User: The target is the phage head closure protein from Prevotellamassilia timonensis: MRAGPMTIKLKLMQPVTTTNRYGEAHTSYKHVRTIWAEQVKMSGSRQEQVAEHFASYAALFRIRSAHPVREHWQVEQLGGYLYNVEAVEPNTRRGLLTLICSRANP

The starting antibody Fv is: VH: QVQLQESGAEVMKPGASVKISCKATGYTSTSKYFEWVKQRPGHGLEWIGEINAGKGKTYYNEKFKGKATFTADTSSNTAYMQLSSLTSEDSAVYYCARFIRGNSYWGQGTTLTVSS VL: DIELTQSPATLSVTPGDSVSLSCRASQSIIAILHWYQQKSHESPRLLIKYAKTLLSGIPSRFSGSGSGTDFTLSINSVETEDFGMYFCQQNLNGGWTFGGGTKLEIK

Predicted structure:
Amino acid sequence: MRAGPMTIKLKLMQPVTTTNRYGEAHTSYKHVRTIWAEQVKMSGSRQEQVAEHFASYAALFRIRSAHPVREHWQVEQLGGYLYNVEAVEPNTRRGLLTLICSRANP
Amino acid sequence: QVQLQESGAEVMKPGASVKISCKATGYTSTSKYFEWVKQRPGHGLEWIGEINAGKGKTYYNEKFKGKATFTADTSSNTAYMQLSSLTSEDSAVYYCARFIRGNSYWGQGTTLTVSS
Amino acid sequence: DIELTQSPATLSVTPGDSVSLSCRASQSIIAILHWYQQKSHESPRLLIKYAKTLLSGIPSRFSGSGSGTDFTLSINSVETEDFGMYFCQQNLNGGWTFGGGTKLEIK
Repeated sequence: MRAGPMTIKLKLMQPVTTTNRYGEAHTSYKHVRTIWAEQVKMSGSRQEQVAEHFASYAALFRIRSAHPVREHWQVEQLGGYLYNVEAVEPNTRRGLLTLICSRANP
Repeated sequence: QVQLQESGAEVMKPGASVKISCKATGYTSTSKYFEWVKQRPGHGLEWIGEINAGKGKTYYNEKFKGKATFTADTSSNTAYMQLSSLTSEDSAVYYCARFIRGNSYWGQGTTLTVSS
Repeated sequence: DIELTQSPATLSVTPGDSVSLSCRASQSIIAILHWYQQKSHESPRLLIKYAKTLLSGIPSRFSGSGSGTDFTLSINSVETEDFGMYFCQQNLNGGWTFGGGTKLEIK
């Protein structure tokens, strides 16, 4: 699929969890692939301060549905931030997913 | 970890003003936003508005414009809400809250009683 | 403005019953909906973020589903500690909005 409005790149980071002998879980992340995405704009209202608040901790990305990304994965925007994938939602258009993401602290 | 400590309960007369504080401690990250919420019995939870404590920018629910005024002190990581021209309708529990990295953190609540 | 409508207003059940609580948004909020529990004299406690993700420490008998405008909180085999108020909340647009709440009470 051509990118069209998909102008940003995301590294898809799959969680890998190991458990030590004391039952303590440790999560690291494996880079699976880098994909094209569209960052969905949340502007268009006269309440721009609230929209700025949302953008300060979150992002919405639209991707092709064939990509293997799920909740609890991370995505890293090249030239941007690292995000936790909070939810993966079908778009109203076939073949697309919306990733609802929160910024991960470095 | 993150804790929000509100000021103590208040008993006020109609027509007065009151100022409620909310101090954040623990890991505060880069987020500077504080939310204010009102709860009266039978009325559920009502969002009053928010303040970016770092920039001083505020946004109010239209219902509370003229009633609530937000300020903040960045150096102490404390947000304030002033309620003016108090009436019995303002008697409620007032919470401050924050939504940080997919978690919400709530103060213990400040009970305001306005009695004539 | 986004309105959240919760139903029913009250659920009376016996411990061990399974229940579902409904939250309907006046317009799509995608999956940016959060569920809270509030017990008497306590601050709200976040149970589920983004429609279906349980917070750490929340029992697995709680689950969430839905997207767009219709959302459900389910409790499989209610325990005595689960009685209280449940609220849905959105923070996508227009600030925070809360549903009116569902009271889960012992029958």

Where do they meet?

Advisor: The heavy chain mainly faces a largely helical stretch around target V50, H53 and Y57, while the light chain also covers strands bearing target E86, E89 and I100. Numbering runs sequentially along each chain. All structures, and all verdicts on whether an edit strengthens, weakens or maintains binding, are computed rather than measured.

User: Heavy-chain E50, in CDR-H2, lies against target H53 and hydrogen-bonds to it. What does E50L do?

Advisor: It gives a better predicted binder, which becomes the current lead. Leucine still touches target H53, whose hydrogen bond now comes from heavy-chain E35, while the salt bridge from heavy-chain K57 to target E52 disappears. A nonpolar neighbor may suit the histidine ring when another residue supplies the polar partner.

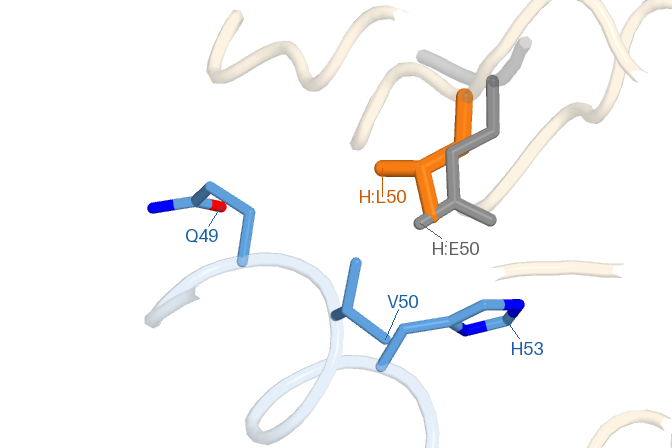
Heavy-chain E50L beside target Q49, V50 and H53, with the old side chain gray, the new one orange and target residues blue. Throughout, dashed lines are the polar contacts of just the one model drawn; the text counts only contacts that most of the models share.

User: And replacing that leucine against target H53, with heavy-chain L50F?

Advisor: This design is expected to be a stronger binder and takes over as the current lead. Phenylalanine reaches target Q49 and V50 as well as H53, probably because its broad ring covers more helix. The heavy-chain K57 salt bridge returns, and light-chain I30 and N91 settle against target L60 and Y57, respectively.

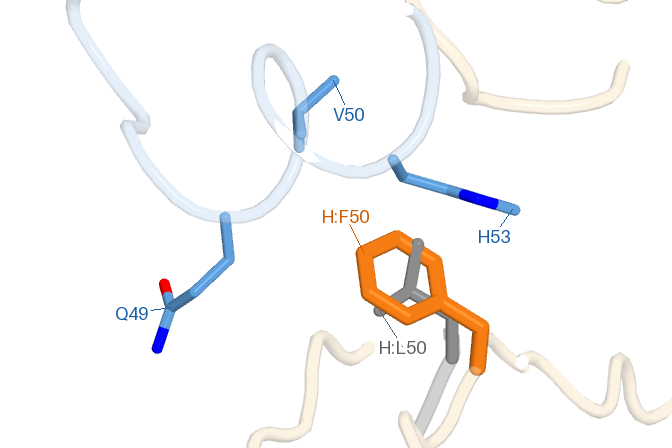
Heavy-chain L50F with target Q49, V50 and H53.

User: Light-chain framework residue K49 forms a salt bridge with target E86, and G94 in CDR-L3 makes a backbone hydrogen bond to target Y57. What about K49E+G94S?

Advisor: That is a far poorer predicted binder, with no reliable placement on the target. Glutamate may repel target E86, and serine may disturb a backbone shape that glycine permits, but the effects cannot be separated.

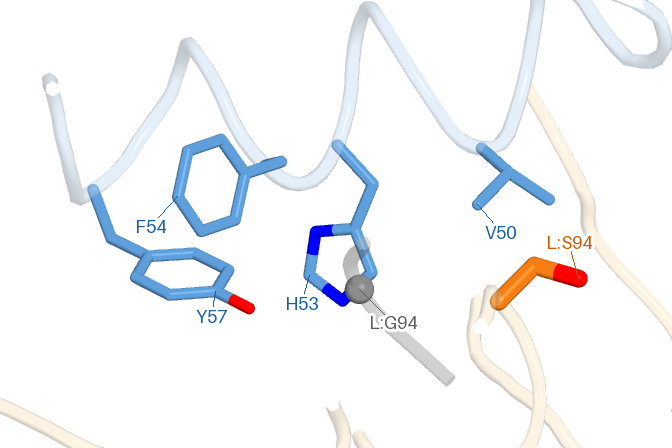
Light-chain G94S overlaid on the earlier pose, with target V50, H53, F54 and Y57.

User: Heavy-chain K57 in CDR-H2 pairs with target E52, and light-chain L92 in CDR-L3 touches target M42. How does K57S+L92A fare?

Advisor: It is a better predicted binder, so both edits join heavy-chain F50 in the current lead. Serine has no persistent target contact, and alanine only grazes target M42 and F54. These contacts do not explain the gain, and neither edit can be credited alone.

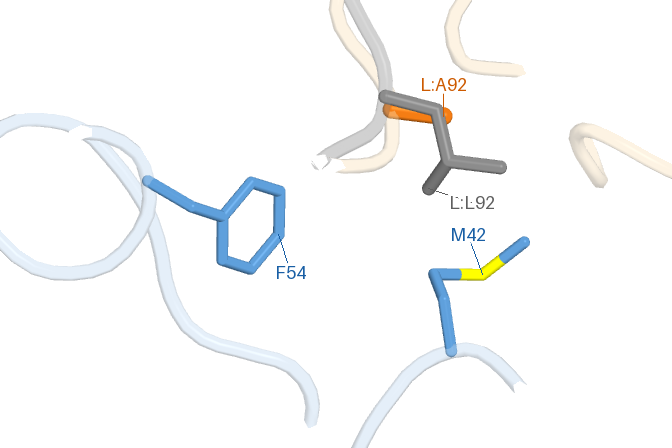
Light-chain L92A with target M42 and F54.

User: Heavy-chain F99 in CDR-H3 rests against target Y57, and light-chain K52 in CDR-L2 forms a salt bridge with target E71. What follows from F99L+K52R?

Advisor: Predicted binding is about the same, and the current lead stays. Both interactions survive, suggesting that leucine supplies enough nonpolar bulk and arginine the same charge. Light-chain Y50 gains target S102, while some contacts with target Q49, E89 and A104 drop away.

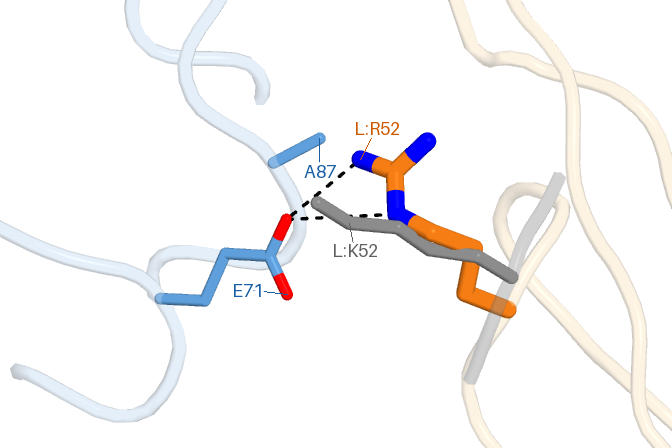
Light-chain K52R with target E71 and A87.

User: Heavy-chain Y33 in CDR-H1 touches target H53 and S56. What if it changes along with heavy-chain F99, the neighbor of target Y57, in Y33N+F99H?

Advisor: A weaker binder is expected. Asparagine keeps target H53 but loses S56, and histidine still meets target Y57. Also lost are the heavy-chain F50 contact with target Q49, the light-chain K52 salt bridge and the light-chain N91 backbone hydrogen bond to target Y57. Smaller, more polar side chains may support this helix less well, though either edit could be responsible.

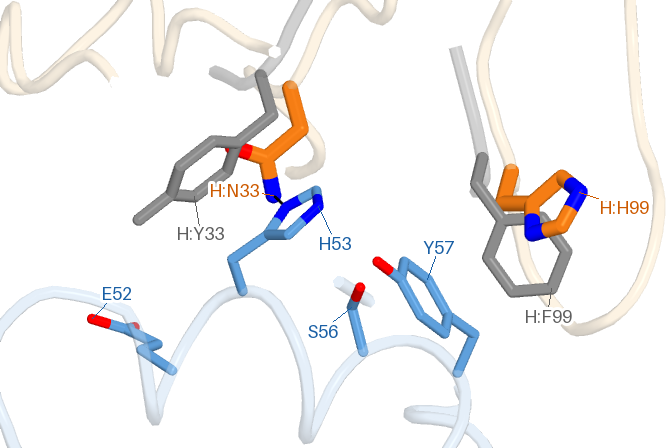
Heavy-chain Y33N+F99H with target E52, H53, S56 and Y57.

User: Light-chain Y50 in CDR-L2 lies across target E86 and I100. What happens with Y50K?

Advisor: The design is expected to be a much weaker binder, and no dependable bound arrangement emerges. Lysine could in principle pair with target E86, but probably cannot replace the ring's broad contact with I100.

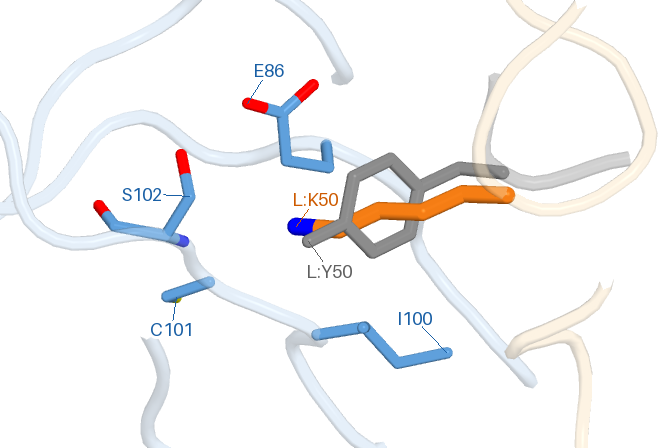
Light-chain Y50K overlaid on the earlier pose, with target E86, I100, C101 and S102.

User: Light-chain I32 in CDR-L1 also touches target I100. How about I32P?

Advisor: It makes a far poorer predicted binder, whose position on the target is uncertain. Proline restricts the backbone and lacks an amide hydrogen, so it may distort the loop while sacrificing isoleucine's nonpolar contact.

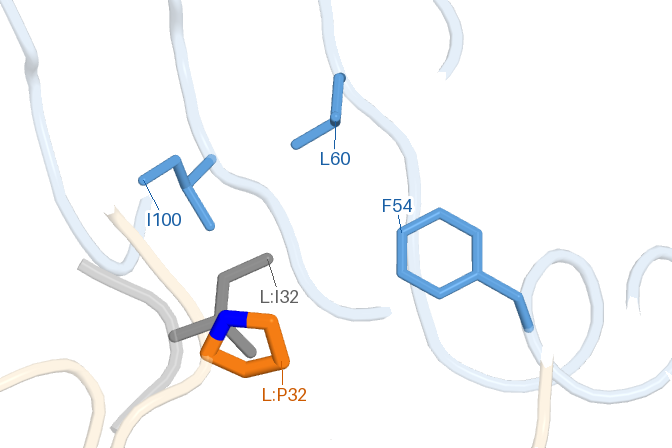
Light-chain I32P overlaid on the earlier pose, with target F54, L60 and I100.

User: Heavy-chain R101 in CDR-H3 leans on target A104. What does R101K change?

Advisor: Expected binding is comparable, so the edit is not kept. Lysine only brushes target E86 and S102 through P106, which suggests that arginine's particular contact matters little.

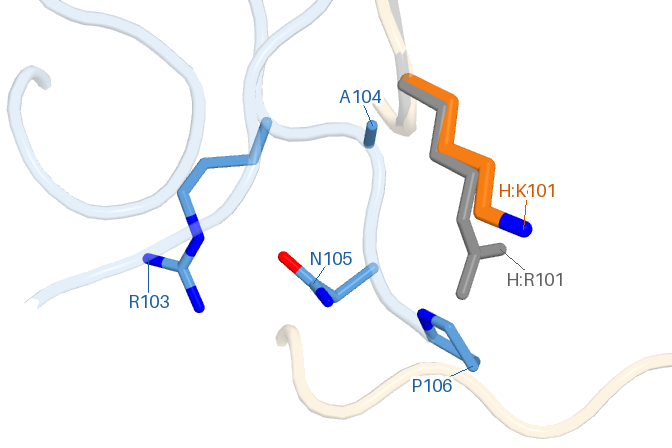
Heavy-chain R101K with target R103, A104, N105 and P106.

User: Heavy-chain Y59 in CDR-H2 covers target Q47, Q49 and V50. And Y59H?

Advisor: This is a similar predicted binder, leaving the current lead in place. Histidine keeps target V50 and hydrogen-bonds to Q47, perhaps offsetting the lost Q49 contact.

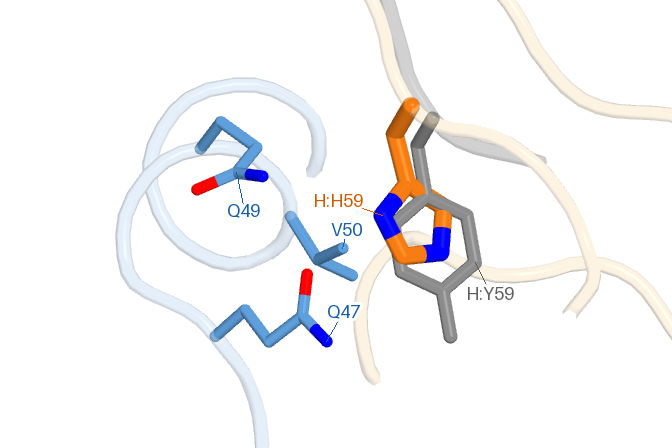
Heavy-chain Y59H with target Q47, Q49 and V50.

User: Returning to the ring against target Y57, what does heavy-chain F99T do?

Advisor: The result is a poorer predicted binder. Threonine makes no lasting target contact, heavy-chain R101 leaves target A104, and light-chain G94 loses its backbone hydrogen bond to target Y57. Threonine seems too short to reach where phenylalanine, leucine and histidine do.

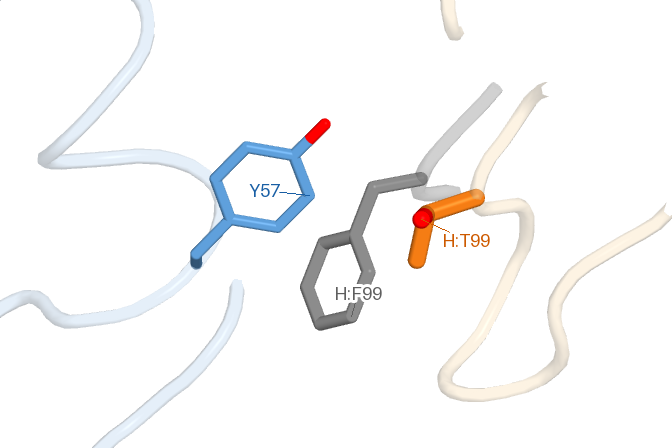
Heavy-chain F99T with target Y57.

User: Light-chain A31 in CDR-L1 touches target E89. How does A31L compare?

Advisor: It is about level with the current lead in predicted binding and is not carried forward. Leucine reaches target A87, E89 and I100, but light-chain S67 loses its hydrogen bond to target E89, so gain and loss may cancel.

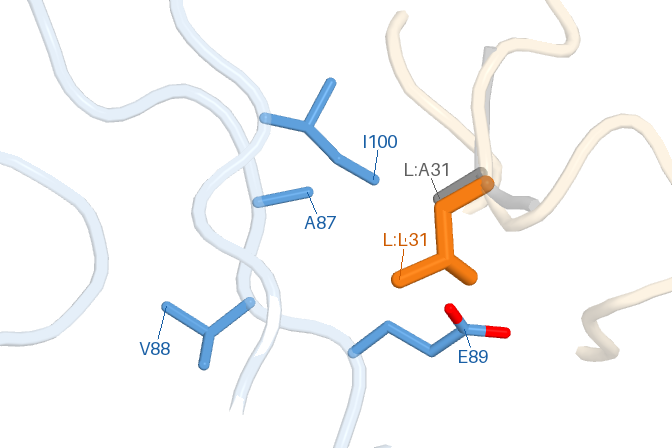
Light-chain A31L with target A87, V88, E89 and I100.

User: Next door, light-chain I30 sits among target M42, L60, E89 and I100. What about I30M?

Advisor: Predicted binding is essentially unchanged, so isoleucine stays. Methionine meets the same residues, although light-chain A31 loses target E89. This largely nonpolar patch apparently accepts either shape.

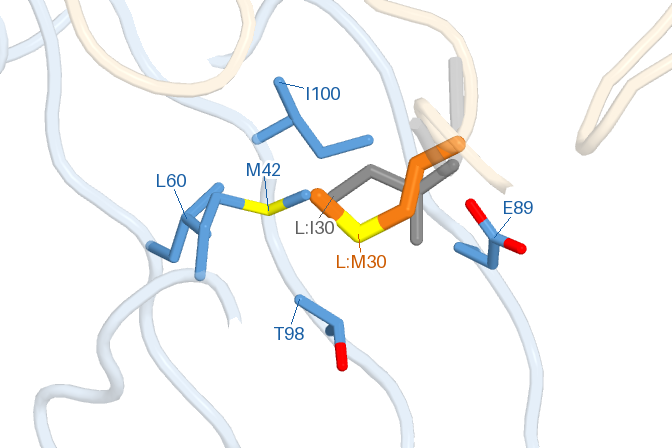
Light-chain I30M with target M42, L60, E89, T98 and I100.

User: In CDR-H3, heavy-chain R101 contacts target A104, while heavy-chain G102 skims target E86 and S102. What comes of R101G+G102R?

Advisor: A much weaker binder is expected. The glycine has no stable target contact, while the relocated arginine touches and hydrogen-bonds to target N84. Light-chain Y50 gains a hydrogen bond to the backbone of target Y57, but light-chain N91 loses its bond to that residue, and heavy-chain Y33 and F50 lose target S56 and Q49, respectively. Moving the bulky side chain may unsettle the fit along the helix, though neither edit is tested alone.

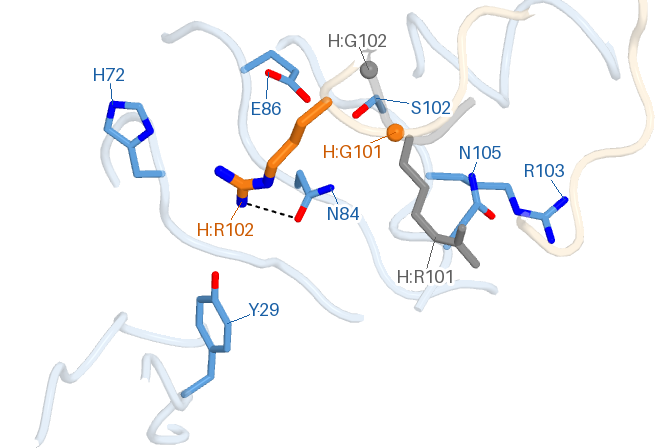
Heavy-chain R101G+G102R with target residues including N84, E86 and S102.

User: Light-chain Y50 meets target E86 and I100, and light-chain K52 pairs with target E71. What about Y50H+K52R?

Advisor: That design is a far poorer predicted binder, and the antibody shifts. Histidine hydrogen-bonds to target Y57 and touches Y57, E86 and A87, leaving I100, while arginine merely grazes target V88, E89 and P90. Heavy-chain R101 gains a salt bridge to target E86, but heavy-chain F50 loses target Q49 and V50. Since light-chain K52R is tolerated in another pairing, Y50H is the likelier cause, though it is not isolated.

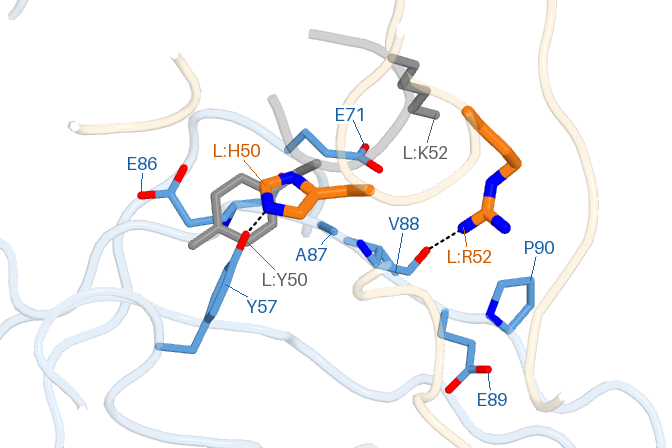
Light-chain Y50H+K52R with target residues including Y57, E71, E86 and A87.

User: Which design is best overall?

Advisor: The current lead, carrying heavy-chain E50F+K57S and light-chain L92A, is a far better predicted binder than the start, with a confidently modelled interface. Its sequence is: VH: QVQLQESGAEVMKPGASVKISCKATGYTSTSKYFEWVKQRPGHGLEWIGFINAGKGSTYYNEKFKGKATFTADTSSNTAYMQLSSLTSEDSAVYYCARFIRGNSYWGQGTTLTVSS VL: DIELTQSPATLSVTPGDSVSLSCRASQSIIAILHWYQQKSHESPRLLIKYAKTLLSGIPSRFSGSGSGTDFTLSINSVETEDFGMYFCQQNANGGWTFGGGTKLEIK

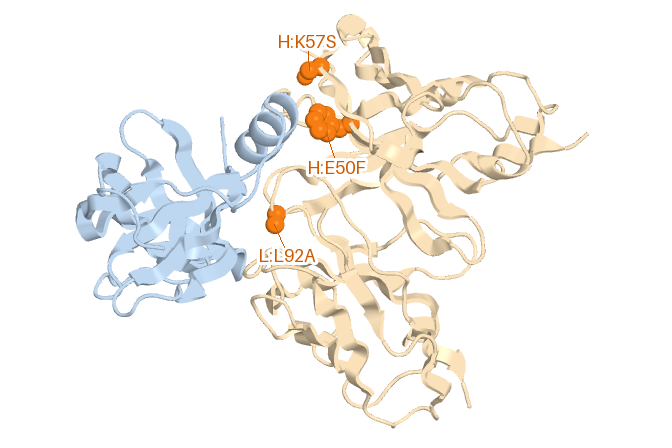
The whole final complex, with the target pale blue, the binder pale orange and side chains that differ from the start as orange spheres.

User: What does this target want from a binder?

Advisor: Along the target helix, the predictions favor broad, largely nonpolar side chains: heavy-chain F50 over target Q49, V50 and H53, phenylalanine or perhaps leucine at heavy-chain 99 against target Y57, and possibly the ring of heavy-chain Y33. On the strands, they favor light-chain Y50 and I32 around target I100, and probably a positive light-chain K49 beside target E86.

Small residues at heavy-chain 57 and light-chain 92 are favored as a pair. There is latitude for another nonpolar residue at light-chain 30 or 31, histidine at heavy-chain 59 and lysine at heavy-chain 101.

The predictions disfavor threonine at heavy-chain 99, proline at light-chain 32, and lysine or probably histidine at light-chain 50, along with light-chain K49E+G94S, heavy-chain Y33N+F99H and heavy-chain R101G+G102R.